# Side-chain swaps in a minibinder against a DUF1579 protein

The target is a DUF1579 domain-containing protein from the Telluria group.

Target sequence: MIRKFLLAVAMLIAVSAHGAENAACGAPEYMQFDFWVGNWEAFDRGGKLLGHTVIEKVEQGCVLQEWWRGNGTENGAGTSLSMYDRKHKLWRHVWTSARGNFAPIDGGWQGDRMLMTGYFINDKGEREFHRTVWKPIPGGVHHVWDASTDGGVTWTVLHEAWLRRTDKVLVK

Starting binder sequence: MDEEKKREILEFLEALLEASEGDPEARADVLRFIRKFKREGMLSKEELGLIWKIIKESAPFEELGRGFALLFQYNERKRREQ

All structures are computed, and every effect comes from comparing predicted interfaces rather than from measurement.

## 1. F72I

In helix 4 of the binder, Phe72 rests against the target's strand residues Thr117, Phe129, Arg131 and Trp155. The predicted interaction between the target and the F72I variant suffers badly, and the starting design remains the reference.

The variant has no reliable placement on the target. Isoleucine is hydrophobic but shorter and branched near the backbone, so it probably cannot cover the surface that a flat ring does.

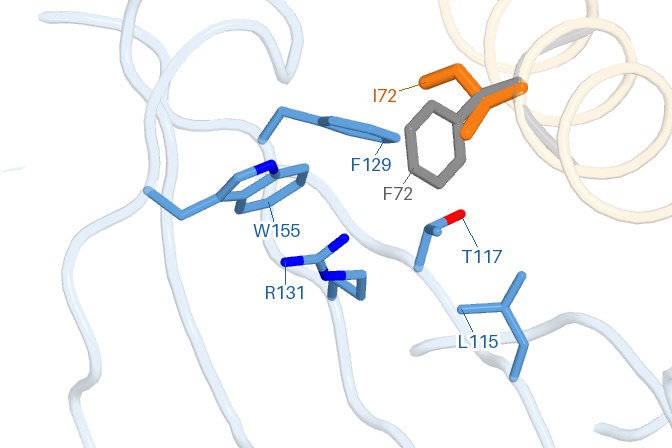
F72I, laid onto the earlier design's pose beside target Thr117, Phe129, Arg131 and Trp155, with the old side chain gray, the new one orange and target residues blue. The close-ups each come from a single predicted structure, whose polar contacts are dashed; some don't hold up in repeat predictions, and the text doesn't count them.

## 2. A59P

Binder Ala59 lies in the loop between helices 3 and 4 and has no lasting contact with the target. The calculations indicate that A59P is roughly neutral toward complex formation, so the swap is not kept.

Pro59 also stays clear of the target. Proline restricts the backbone, but this loop apparently accommodates it.

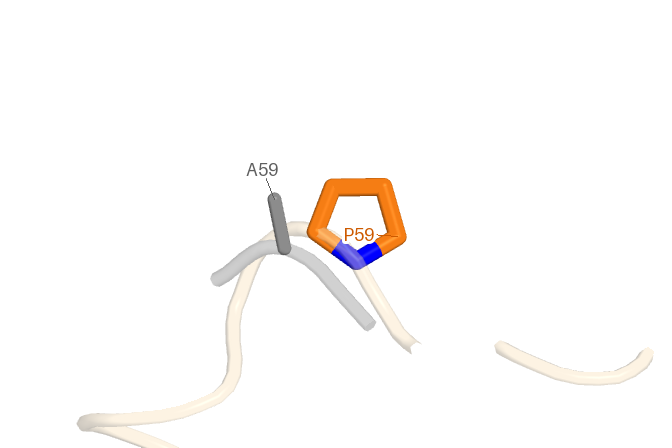
A59P, with no target residue near enough to draw.

## 3. E47D

Glu47, in the binder's helix 3, makes no consistent contact with the target. E47D is predicted to improve binding, and the variant becomes the reference.

Asp47 keeps the negative charge on a shorter side chain and likewise forms no stable contact. Farther along the binder, the backbones of Ile55 and Ser58 gain hydrogen bonds to target Arg127. Any benefit seems indirect, perhaps a small shift in how the helix sits.

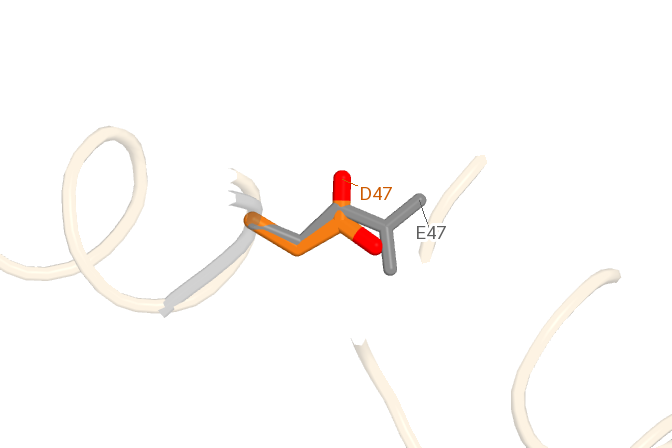
E47D, with no target residue within drawing range.

## 4. E62Y

Binder Glu62, early in helix 4, hydrogen-bonds through its backbone to target Tyr119. Bearing the E62Y swap, the binder is predicted to bind less strongly, and the E47D design stays the reference.

Tyr62 retains the bond and adds packing against target Tyr119. Binder Gln73 also gains a backbone hydrogen bond to target Gln110, and binder Glu76 a salt bridge with target Arg113. These additions do not explain the decline.

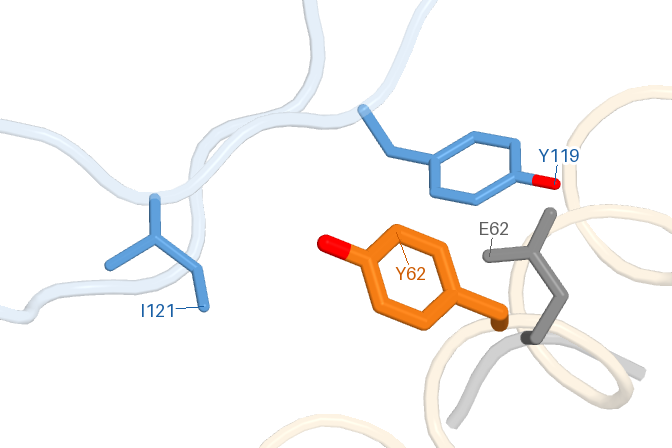
E62Y beside target Tyr119 and Ile121.

## 5. K56R + A59E

Lys56, in the binder's helix 3, lies against target Arg127 and bonds to it through the backbone, while binder Ala59 now grazes the same arginine. Against the reference, the K56R + A59E variant roughly ties on predicted affinity and is not adopted.

Arg56 keeps the hydrogen bond without the packing, and Glu59 only brushes target Arg127. The binder's Gln73 and Glu76 gain the same links as in round 4, while its Arg66 loses a backbone bond to target Tyr119. Gains and losses may cancel.

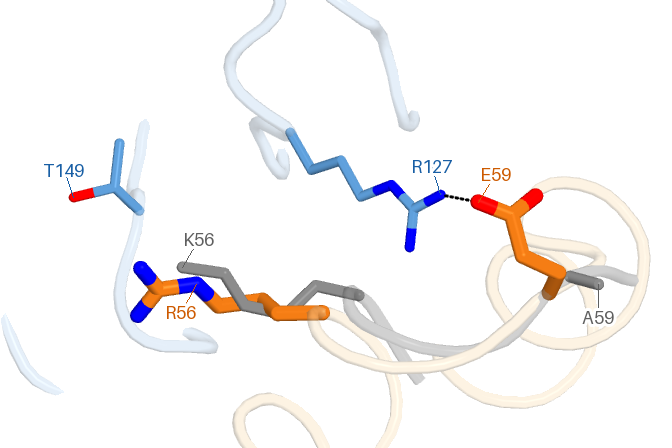
K56R + A59E near target Arg127 and Thr149.

## 6. A59R

This round changes only binder Ala59, the loop residue at the edge of target Arg127. The computed call for A59R is that binding is down, and the reference stands.

Arg59 finds no lasting partner, and binder Arg66 loses its backbone bond to target Tyr119. That bond also disappears in the tie of round 5, so it is an insufficient explanation. Since proline and glutamate appear tolerated here, a positive charge near target Arg127 may be the problem.

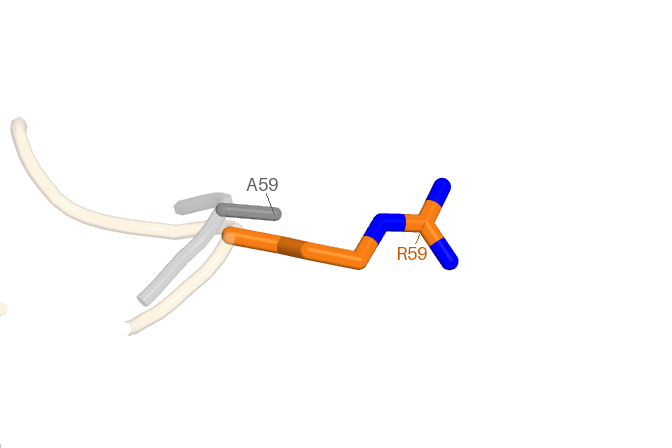
A59R, with no target residue close enough to show.

## 7. F72M + R77Q

Both swaps fall in binder helix 4. In the reference, Phe72 contacts target Leu115, Thr117, Phe129, Arg131 and Trp155, whereas Arg77 only skims target Gln110. The modelled interaction between the target and the F72M + R77Q variant suffers severely, and both swaps are dropped.

No dependable binding arrangement emerges. Given round 1, replacing the rigid ring with flexible methionine is the likelier cause, although R77Q is not tested alone.

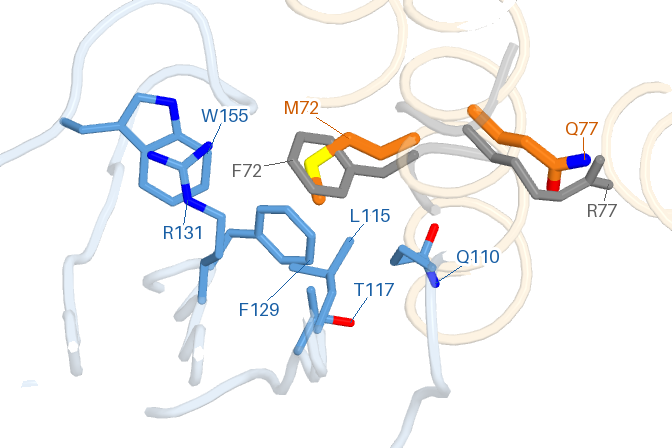
F72M + R77Q with target Gln110, Leu115, Thr117, Phe129, Arg131 and Trp155.

## 8. L48A + E62D

Leu48, in binder helix 3, lightly touches the target's loop residue Gly151, and binder Glu62 has its backbone bond to target Tyr119. The calculations indicate that L48A + E62D disfavors complex formation, leaving the reference unchanged.

Ala48 and Asp62 preserve those contacts, but binder Ile55 loses its backbone bond to target Arg127. Both new side chains are shorter and might support the helices less well; their effects cannot be separated.

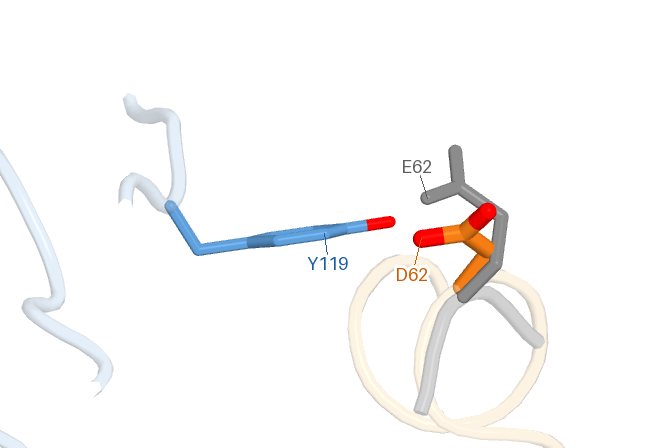
E62D beside target Tyr119.

## 9. L48E + F61M

Binder Leu48 borders target Gly151, and Phe61, in binder helix 4, leans on target Tyr119 and Arg127. L48E + F61M is expected to impair binding greatly, and neither swap is retained.

The prediction cannot settle on a position for this binder. Methionine gives up an aromatic face suited to tyrosine and arginine, while glutamate puts charge at a hydrophobic position. Either could be responsible.

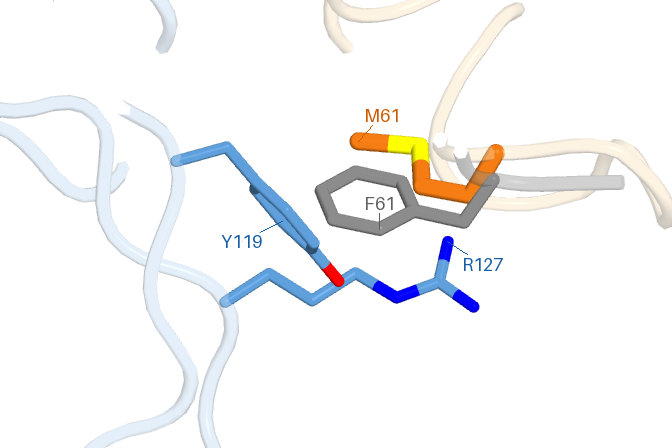
F61M near target Tyr119 and Arg127.

## 10. F72H

Binder Phe72 again starts from its seat on target Leu115, Thr117, Phe129, Arg131 and Trp155. With the F72H swap, the binder is expected to bind far less strongly, so the reference holds.

The bound position is once more uncertain. Histidine is aromatic, but smaller and more polar than phenylalanine. Together with the isoleucine and methionine variants, this suggests that the patch needs a ring that is both large and hydrophobic.

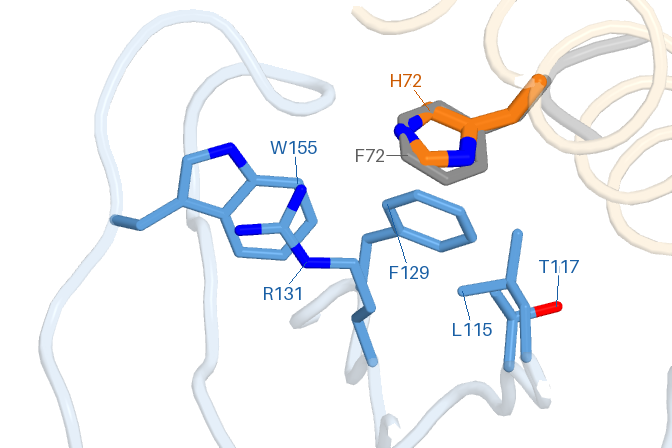
F72H against target Leu115, Thr117, Phe129, Arg131 and Trp155.

## 11. E62T + R80N

Binder Glu62 bonds through its backbone to target Tyr119. At the far end of helix 4, binder Arg80 forms a salt bridge with target Asp112 and lies against target Arg113 despite their like charges. Against the reference, the E62T + R80N variant loses on predicted affinity and is set aside.

Thr62 has no persistent contact, and Asn80 only grazes target Gln110, Asp112 and Arg113. The backbone bonds from binder Ile55, Lys56 and Ser58 to target Arg127 also vanish. The pair appears to loosen both ends of the interface.

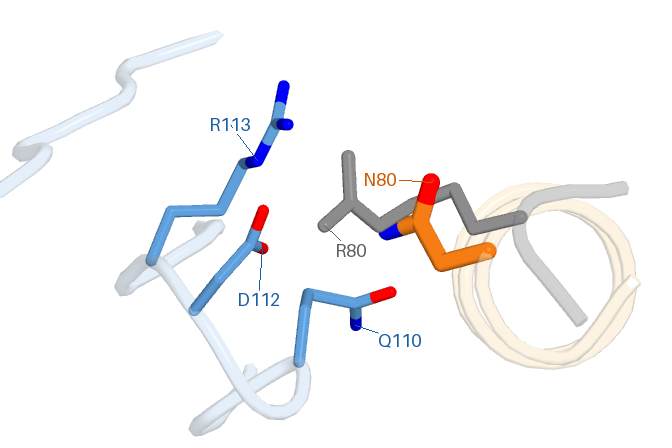
R80N near target Gln110, Asp112 and Arg113.

## 12. F61M + E76H

In binder helix 4, Phe61 contacts target Tyr119 and Arg127, and Glu76 rests on target Leu115. For F61M + E76H, the predicted call is that binding is sharply down; the reference is unchanged.

His76 still meets target Leu115, but Met61 loses its hold, and binder Glu62 and Arg66 lose their backbone bonds to target Tyr119. Gains include a hydrogen bond from binder Lys45 to the backbone of target Val153 and packing of binder Trp52 on target Tyr119. F61M is shared with round 9, which casts suspicion on the missing ring without isolating it.

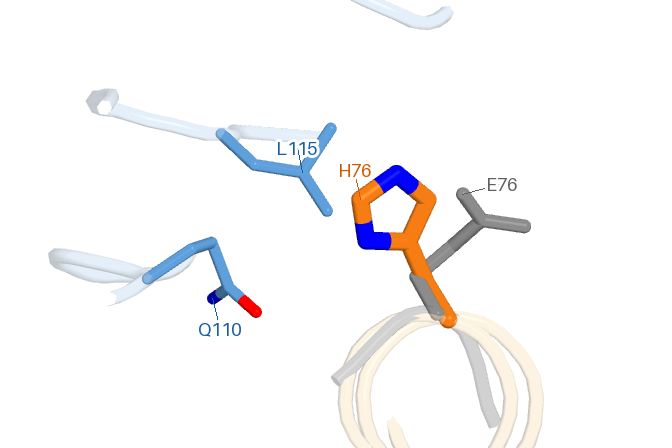
E76H beside target Gln110 and Leu115.

## 13. E76D

Here the only change is at binder Glu76, whose side chain lies on target Leu115. The predicted interaction between the target and the E76D variant suffers, and the swap is discarded.

Asp76 maintains that contact, but the distant binder residues Ile55 and Ser58 lose their backbone bonds to target Arg127. Aspartate offers less nonpolar surface and favors helices less than glutamate, which may subtly alter the fit.

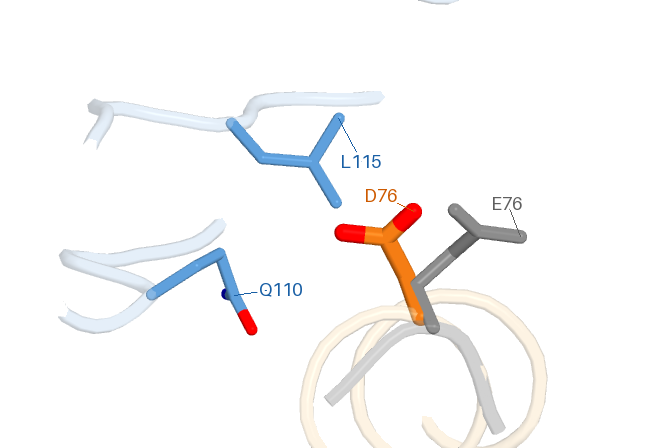
E76D beside target Gln110 and Leu115.

## 14. K56S

Binder Lys56 meets target Arg127 through both packing and a backbone hydrogen bond. The calculations indicate that K56S disfavors complex formation, so lysine stays.

Ser56 keeps only the hydrogen bond. Lost packing may not be the whole reason, because Arg56 also lacks it in the tie of round 5. Lysine and arginine are both long and helix-friendly, so serine may support the end of helix 3 less well.

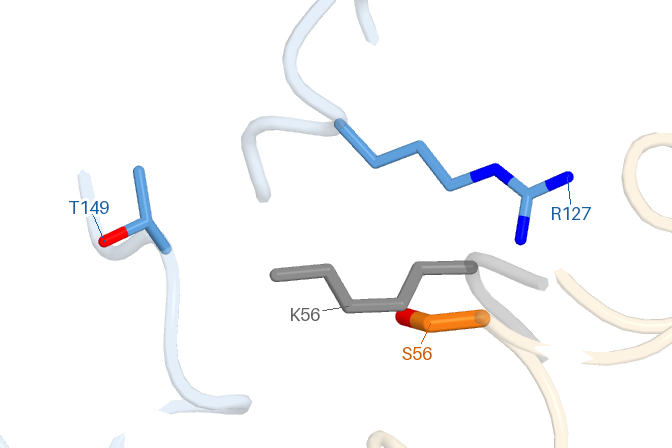
K56S near target Arg127 and Thr149.

## 15. I55M

Ile55, in binder helix 3, reaches target Arg127 through a backbone hydrogen bond. I55M is predicted to impair binding and is not carried forward.

Met55 has no regular contact with the target. Binder Ser58 also loses its backbone bond to target Arg127, and binder Arg66 its bond to target Tyr119. Replacing a branched side chain with a flexible one may shift the neighboring backbone.

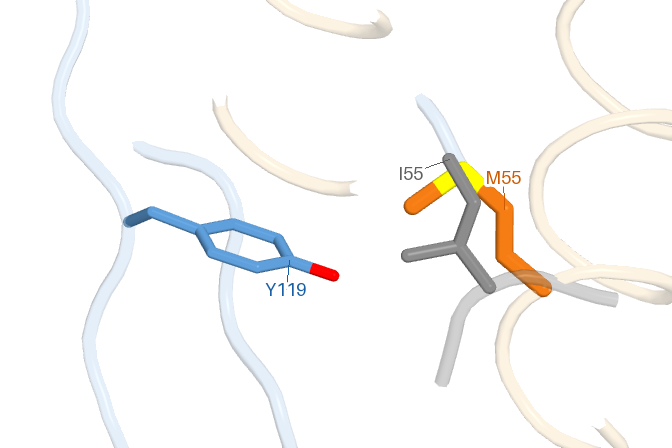
I55M near target Tyr119.

## 16. G49Y + R80K

Gly49, in binder helix 3, sits in slight contact with the target's loop residues Asp150, Gly151 and Val153. Binder Arg80 pairs with target Asp112 and rests against target Arg113. Carrying G49Y + R80K, the binder is predicted to bind much less strongly, and the reference remains.

Tyr49 presses on target Asp150 and Val153, while Lys80 loses the salt bridge and packing but stays near the like-charged target Arg113. Binder Ala69 gains contact with target Phe129, and binder Arg66 loses its bond to target Tyr119. Crowding at the loop, uncompensated repulsion or both could account for the drop.

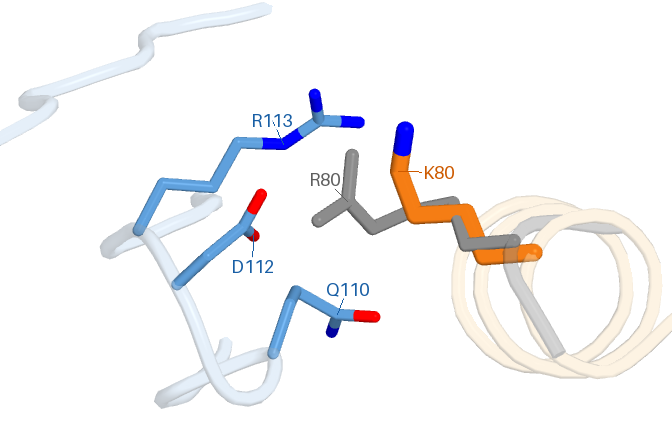
R80K near target Gln110, Asp112 and Arg113.

## 17. L48F + G65A

Binder Leu48 just reaches target Gly151, and Gly65, in binder helix 4, makes only glancing contact with target Tyr119. Against the reference, the L48F + G65A variant wins on predicted affinity and replaces it, with E47D retained.

Phe48 remains peripheral, whereas Ala65 sits against target Tyr119 and forms a backbone hydrogen bond to it. Binder Gln73 gains a backbone bond to target Gln110. The backbone bonds from binder Ile55 and Ser58 to target Arg127, and from binder Glu62 to target Tyr119, are lost and so appear dispensable. Alanine plausibly fills a small gap and steadies the helix, but neither swap is tested alone.

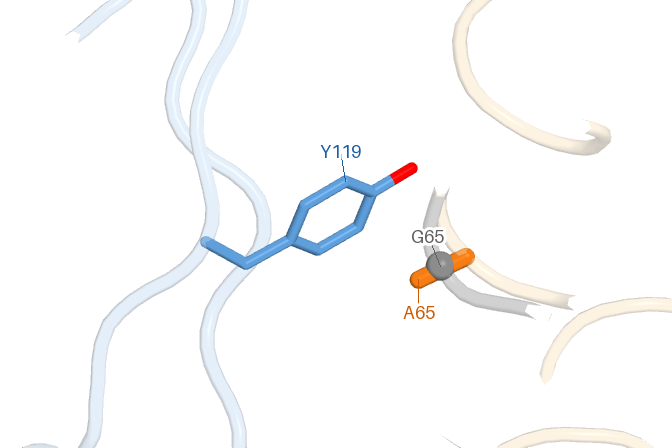
G65A beside target Tyr119.

## 18. F68W + Q73H

In binder helix 4, Phe68 contacts target Phe129 and Gly151. Binder Gln73 rests on target Leu115 and hydrogen-bonds to target Thr117, to the backbone of target Asp106 and, through its own backbone, to target Gln110. The computed call for F68W + Q73H is that binding is far down, and both swaps are rejected.

Trp68 keeps the same partners. His73 lies against target Gly107, Leu115, Met116 and Thr117 and still bonds to Thr117, but loses the bonds to Asp106 and Gln110. Binder Arg80 gains a salt bridge with target Asp112. The lost hydrogen bonds, the bulkier ring at position 68 or both may be at fault.

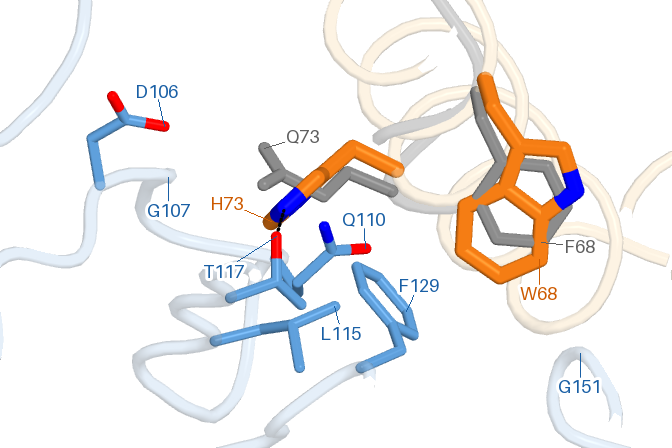
F68W + Q73H with target Asp106, Gly107, Gln110, Leu115, Thr117, Phe129 and Gly151.

## What the predictions favor

The best design comes from round 17 and carries E47D + L48F + G65A. Its interface is confidently modelled, and its predicted binding is far better than that of the starting design.

Final binder sequence: MDEEKKREILEFLEALLEASEGDPEARADVLRFIRKFKREGMLSKEDFGLIWKIIKESAPFEELARGFALLFQYNERKRREQ

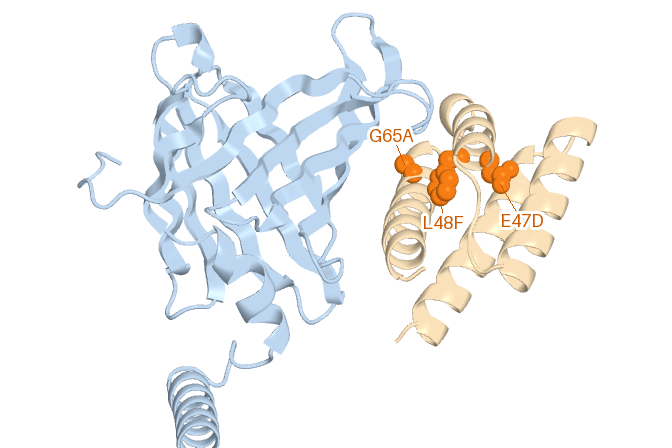
The final complex, with the target pale blue, the binder pale orange and side chains that differ from the start as orange spheres.

The predictions favor aromatic residues laid across the target's strands and adjoining loop. The clearest case is binder Phe72 on target Thr117, Phe129, Arg131 and Trp155. Binder Phe61 on target Arg127 and binder Phe68 on target Phe129 and Gly151 also seem worth keeping, though both are changed only in pairs. Binder Trp52, never swapped, spans target Tyr119, Arg127, Glu128, Phe129, Asp150 and Gly151 and hydrogen-bonds to the backbone of target Thr149.

Around these rings, the favored binder places small alanines at 65 and 69 against target Tyr119, and Gln73 where it can hydrogen-bond to target Asp106, Gln110 and Thr117. Long side chains suit binder positions 56, 76 and 80, with lysine near target Arg127, glutamate on target Leu115 and arginine against target Arg113. The final model also pairs binder Glu4 with target Lys89, an untested salt bridge. At the margins, the binder does best with Asp47, Phe48, Ile55 and Glu62, for reasons the contacts only partly reveal.

The predictions argue against smaller or more polar replacements for binder Phe72, shortening at binder positions 56 or 76, and arginine at 59. Evidence from paired swaps also cautions against losing the ring at 61 or adding bulk at 49 or 68. Extra contacts alone are a poor guide, since several variants gain them and still lose predicted affinity.